# Designing a minibinder against a HicB-like antitoxin

The target was a HicB-like antitoxin domain-containing protein from Bacillota. Its binding site combined exposed strands bearing hydrophobic side chains with an acidic helix and a loop rich in carboxylates.

Target sequence: MVVTYPAIFYKDKDSERFVVVFPDLDNGATQGDNETDAYSMAQDFIGTWLYEYYIDKKEFPKSSNIKDLKIEEDEYSDIKSSFKSLVGIDIDDYVKKMDKSIVKKTLTIPSYLNEMGLKTGLNFSKILQDGLKRELNID

Starting binder, 78 residues: GKKVIVEVLFSEGDVSLPLSVEVDLESDEAVARMFRTLDDIDEALKAIPNPSPPEKRLLKKVRRAQGFFFVAVREARK

All structures and effects on binding described here were computed, and none was measured.

Initially, the binder's second helix ran from target M41 and D44, across V19 and V21, to the acidic loop around target E72 and Y76. Its first helix reached target R17, D33 and Y76. Each candidate made several changes to the parent, the best design at that point, so explanations involving any single change are inferences.

## The target's strands and their edges

Candidate E43F/G67Q/K78R ranked far lower than the starting design. It could not be placed reliably on the target. Binder G67 had lain just over target V19, A29 and T30, where glutamine may have needed more room than was available. Phenylalanine at binder position 43 also could not preserve the salt bridge to target R17.

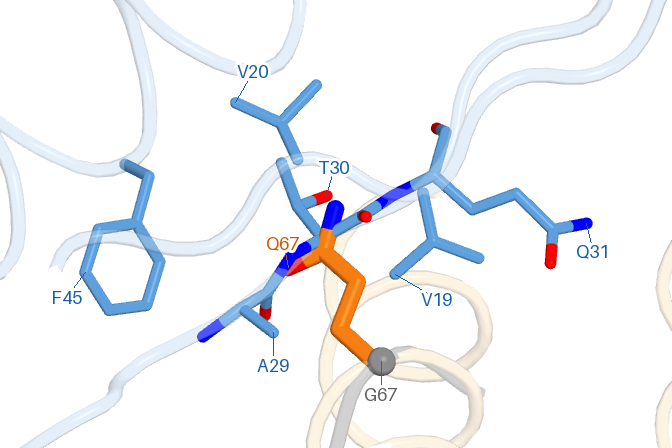
G67Q is overlaid on the parent's pose near target V19, A29 and T30, with the old side chain gray, the new one orange and target residues blue. Here and below, any dashes link polar atoms that lie close in one sampled model; a bond that most other predictions lack is treated as absent in the text.

The calculation strongly disfavored D42E/R63I/Q66V and gave no dependable complex. Binder R63 had formed salt bridges with target D33 and D37 and a hydrogen bond to the backbone of target Q31, to which binder Q66 also bonded. The hydrocarbon side chains of isoleucine and valine could supply none of these polar interactions.

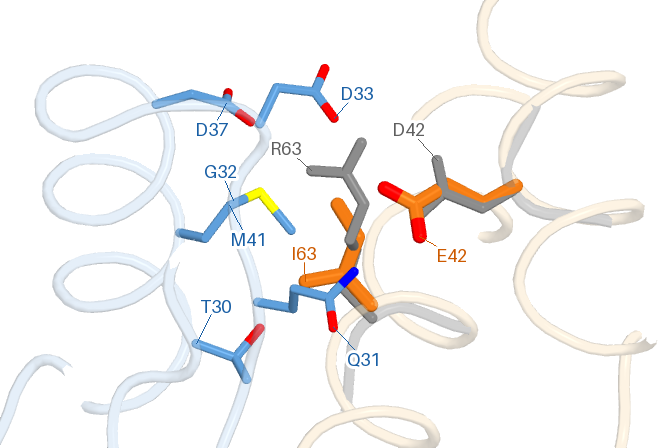
R63I and D42E are overlaid on the parent's pose beside target Q31, D33, D37 and M41.

E43Q/F68L/V71L scored below the parent. Binder L71 still rested against target V21, and L68, like the phenylalanine before it, only grazed the surface around target A29. The clearest loss was the salt bridge to target R17, which neutral Q43 could not form. A new hydrogen bond from binder R77 to target Y76 was evidently insufficient compensation.

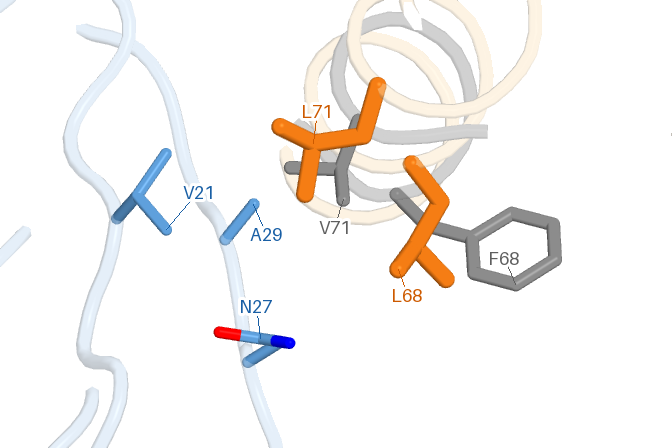
V71L and F68L are shown with target V21, N27 and A29.

## The aromatic patch beside the acidic loop

D39S/F70M/R74M was predicted to bind far worse. Binder F70 had spanned target Y10, V19, D74 and Y76, whereas methionine reached only Y10 and V19. Binder M74 kept the arginine's packing but lost its hydrogen bond to target Y10 and salt bridge to target E72. Binder S39 likewise held target R17 by a hydrogen bond in place of a salt bridge. Both coverage and charge pairing had diminished here, although binder R64 gained a salt bridge to target D44.

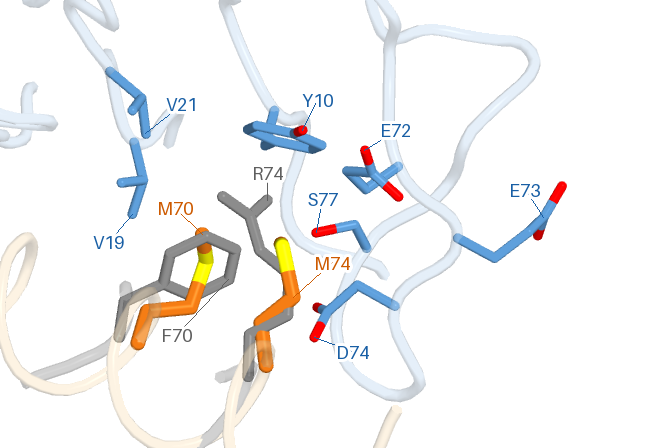
R74M and F70M appear among target Y10, V19, E72 and D74.

Candidate F35Y/F70R/R74N ranked lower than the parent. Binder Y35 stayed against target Y76, and R70 found salt bridges to target D12 and D74 and a hydrogen bond to S77. However, neither R70 nor the short N74 reached target Y10, and position 74 lost its pairing with target E72. The new polar contacts apparently could not replace the original fit around that tyrosine.

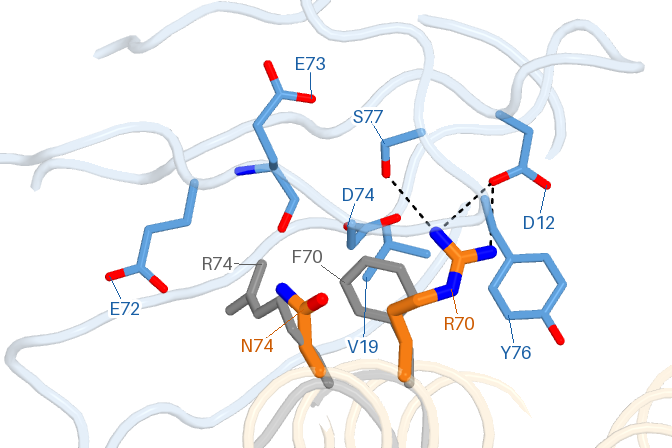
F70R and R74N are shown with target D12, V19, D74, Y76 and S77.

## Target Q31 and the neighboring helix

E12M/V31F/Q66S was expected to reduce affinity sharply. Binder S66 still touched target Q31 but made no hydrogen bond, probably because serine was too short. Neither M12 nor F31 gave the binder a firm new contact. The losses also spread: binder R63 gave up its bond to the Q31 backbone, and binder F70 and V73 no longer lay against target Y76.

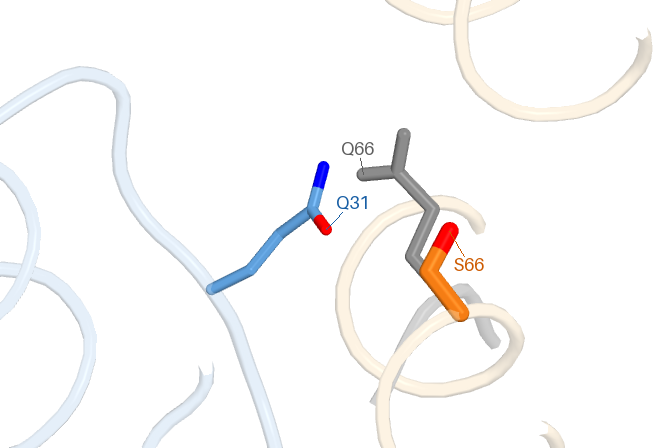
Q66S is shown beside target Q31.

K46Y/R63S/Q66T scored far below the parent. The binder settled into a different pose, with Y46 against target M41 and D44, S63 by target A29 and F45, and T66 against target A29 and Q31. The salt bridges from binder K46 and R63 were gone, suggesting that these charges had helped hold the helices in register over target D33 and D37.

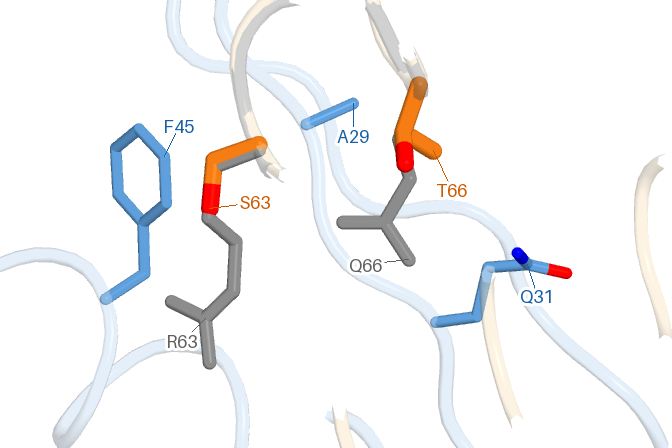
R63S and Q66T appear near target A29, Q31 and F45, with the parent overlaid on the new pose.

For V31P/K60L/K78R, the prediction was much worse binding, with no trustworthy placement. Leucine could not reproduce the salt bridge from binder K60 to target D44. Proline, which lacks a backbone amide hydrogen, may also have disturbed the binder's first helix.

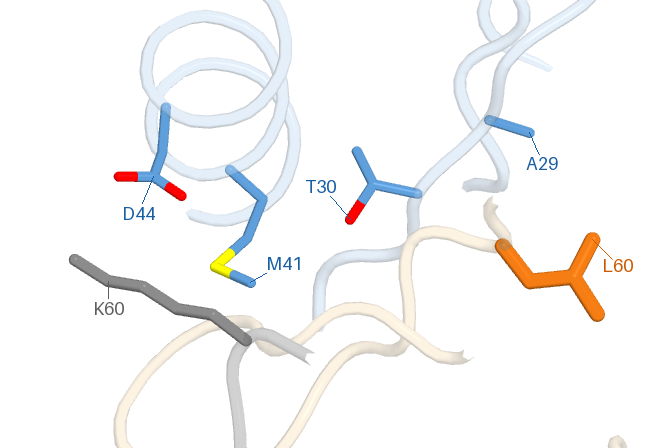
K60L is overlaid on the parent's pose near target M41 and D44.

D42E/K46R/F70L ranked far lower, and its binding geometry was uncertain. The changes looked conservative, preserving both charges and a hydrophobic side chain. Leucine, however, lacks the broad, flat face that binder F70 had offered to target Y10, V19 and Y76. The longer side chains at binder positions 42 and 46 may also have fitted poorly beside target D33.

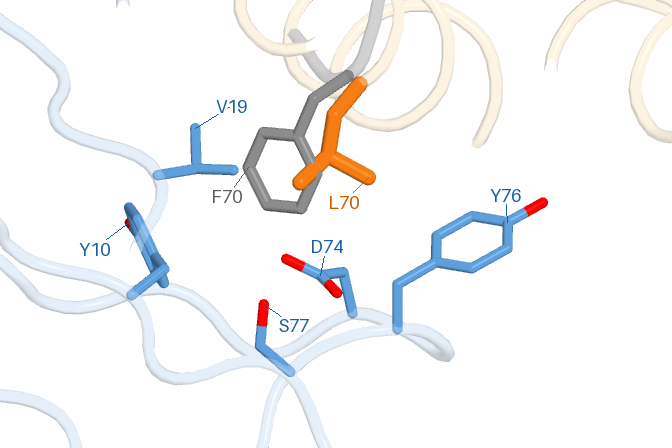
F70L is shown with target Y10, V19, D74 and Y76.

The calculation disfavored D39S/R64T/K78R. Binder R64 had leaned against target F45, which the shorter threonine only brushed. Binder S39 again traded the salt bridge with target R17 for a hydrogen bond, and R78, though still positive, did not keep the salt bridge to target E72. Several modest losses probably added up.

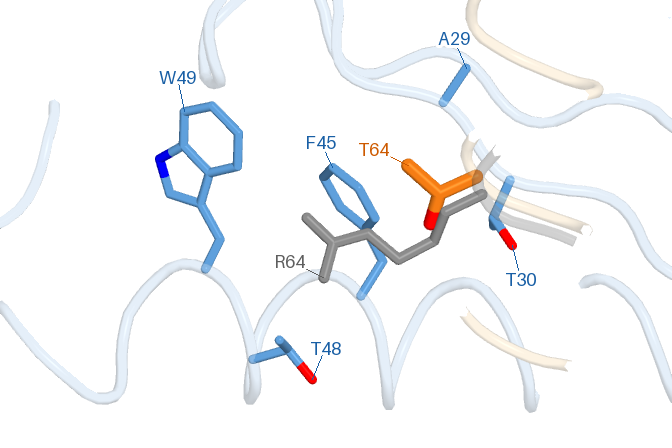
R64T appears near target A29, T30, F45 and T48.

## The target's segment from V103 to K105

S11D/V21E/P54E was predicted to bind better and replaced the starting design as the parent. Binder D11 made a backbone hydrogen bond with target K105, while nearby binder G13 paired backbone to backbone with target K104. The interface thus extended to the binder's first strand and the adjoining loop. Binder E21 and E54 had no lasting target contacts. An aspartate near target lysines was a plausible source of the gain, but it was not tested alone.

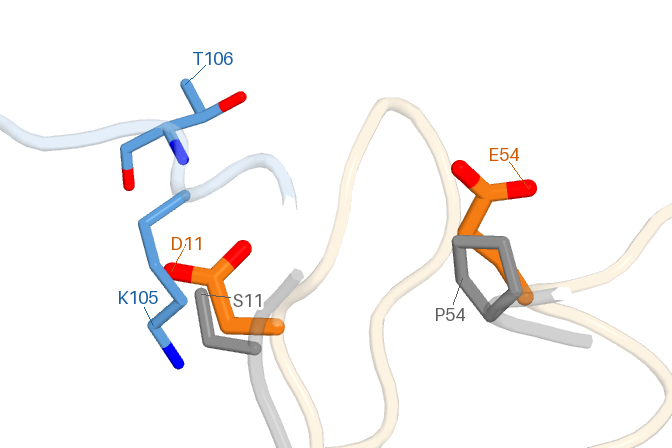
S11D and P54E are shown with target K105 and T106.

## The face of the binder's second helix

Q66K/F70R/V71I scored far below the new parent. Binder K66 and R70 both formed salt bridges with target D12, and I71 remained against target V21. Yet K66 also brought positive charge close to target R17, and R70 lost the phenylalanine's contact with target Y10. Farther away, binder E12 and G13 let go of target V103 and K104. The added salt bridges seemingly did not repay these costs.

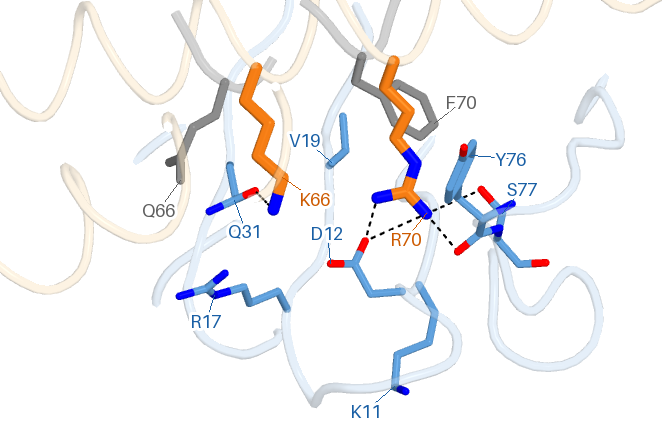
F70R and Q66K appear among target D12, R17, V19, Q31 and Y76.

A large drop in affinity was expected for R63V/V71A/R77Q, which yielded no reliable arrangement. The changes removed the charges that had paired binder R63 with target D33 and D37, and binder R77 with target E75. Alanine at position 71 also offered less hydrophobic surface to cover target V21.

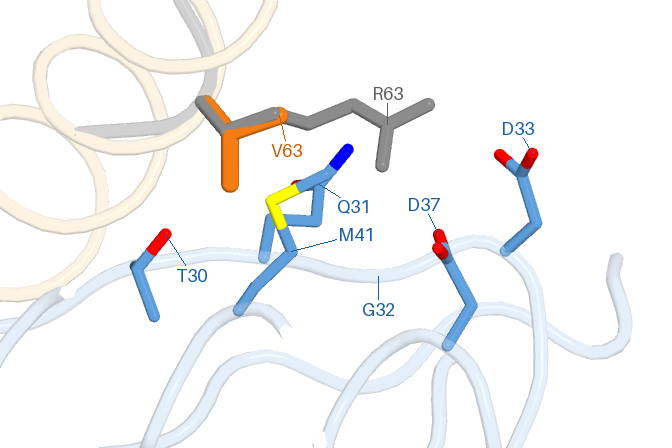
R63V is overlaid on the parent's pose beside target Q31, D33, D37 and M41.

V31P/R64Y/R77Y was strongly disfavored by the calculation, and its position on the target was unresolved. In the parent, binder R64 lay along target F45 and T48, and R77 paired with target E75. Tyrosines would have been stiffer and uncharged replacements, while proline again risked distorting the first helix.

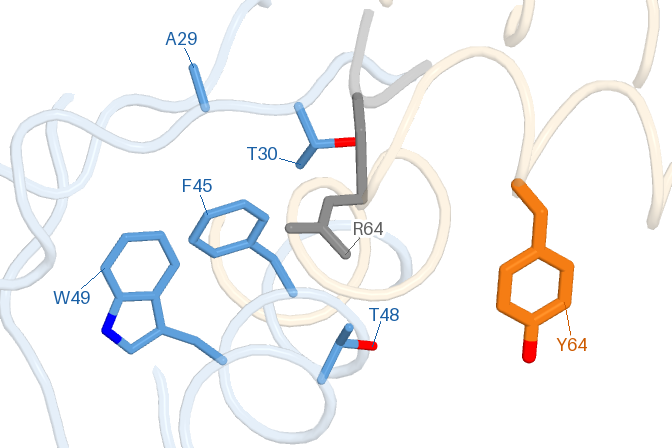
R64Y is overlaid on the parent's pose near target F45, T48 and W49.

## Target Y76 and the adjoining hydrophobic surface

Candidate F35Q/R77Y/K78Q ranked lower than the parent. Binder Q35 kept contact with target Y76 and added a hydrogen bond to it. At the end of the binder, however, Y77 found no regular partner, and Q78 held target E72 only by a hydrogen bond. Losing those salt bridges to the acidic loop, along with the contact between binder F70 and target Y76, probably outweighed any benefit.

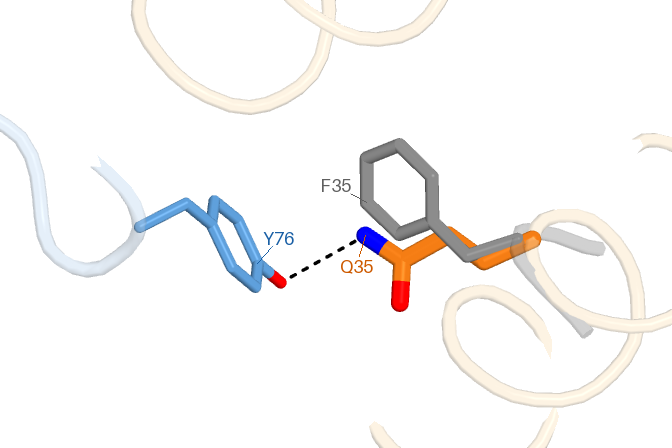
F35Q is shown beside target Y76.

D39E/G67I/F70W was predicted to bind far worse and produced no credible complex. Isoleucine and tryptophan both added bulk where the binder's helix approached target V19, so crowding was a reasonable explanation, consistent with the earlier candidate containing G67Q. Binder E39 kept its charge but might have met target R17 differently.

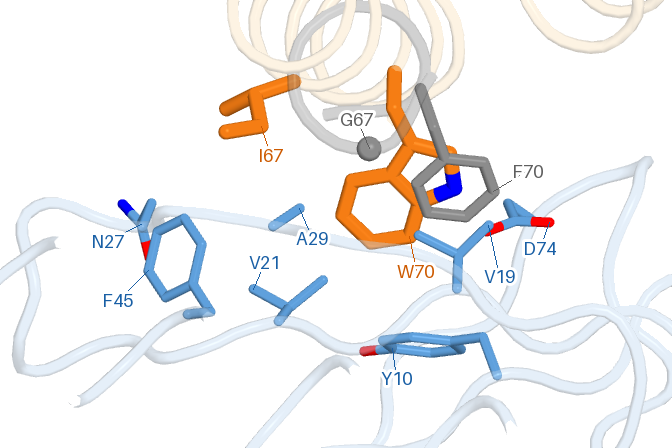
F70W and G67I appear with target Y10, V19, V21 and A29.

P18D/F35Q/F69L scored above the parent, and its changes were carried forward. Binder Q35 again lay against target Y76 and hydrogen-bonded to it, this time with binder R77 and K78 intact. Binder F70 also extended its contacts to target V21. Neither D18 nor L69 touched the target consistently, so the contacts did not reveal their roles, and the gain could not be assigned to Q35 alone.

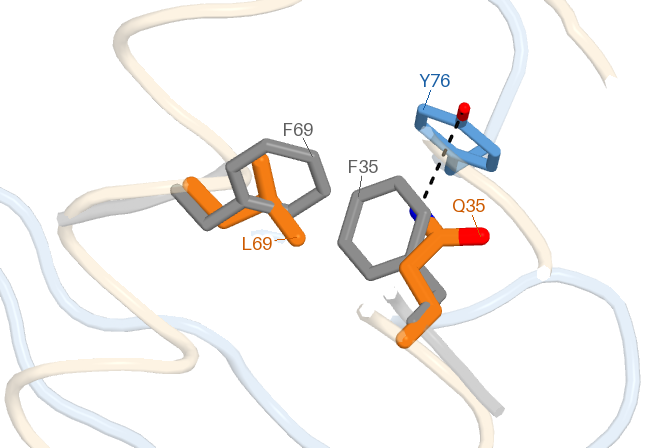
F35Q and F69L are shown with target Y76.

## The complete interface

The best design combined S11D/V21E/P54E with P18D/F35Q/F69L. It ranked far higher than the starting design, and its interface was predicted with confidence.

Final binder: GKKVIVEVLFDEGDVSLDLSEEVDLESDEAVARMQRTLDDIDEALKAIPNPSPEEKRLLKKVRRAQGFLFVAVREARK

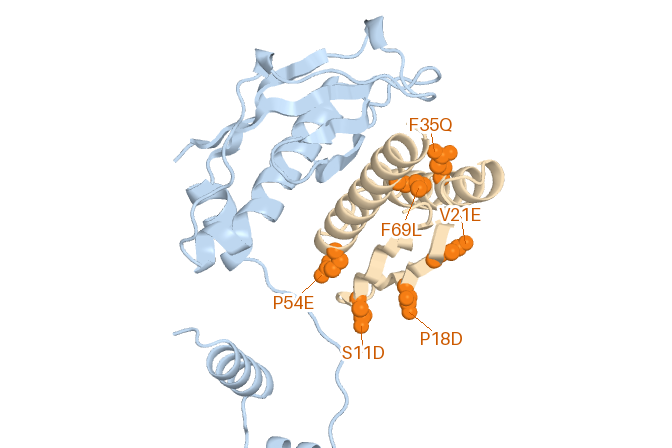
The final complex is shown with the target pale blue, the binder pale orange and the side chains that differ from the start as orange spheres.

The predictions favored a helix with a close-fitting hydrophobic center: binder F70 over target Y10, V19, V21 and Y76, flanked by valines at 71 and 73, with glycine at 67. Around it, they favored long, positive side chains facing the target's carboxylates. Binder K46 and R63 served the target's D33 and D37 patch, binder K60 met target D44, and binder R74, R77 and K78 engaged target E72 and E75. Binder R64 covered target F45 and bonded to T48.

Polar partners completed the favored interface: binder Q66 with target Q31, binder D39 with target R17, binder Q35 with target Y76, and binder residues 11 to 13 along target V103 to K105.

The calculation disfavored combinations that added bulk at binder position 67, replaced F70 or Q66, put proline in the first helix, or neutralized the basic residues facing the target. Because every change traveled with others, these preferences were best supported where they recurred, at binder R63, Q66 and F70.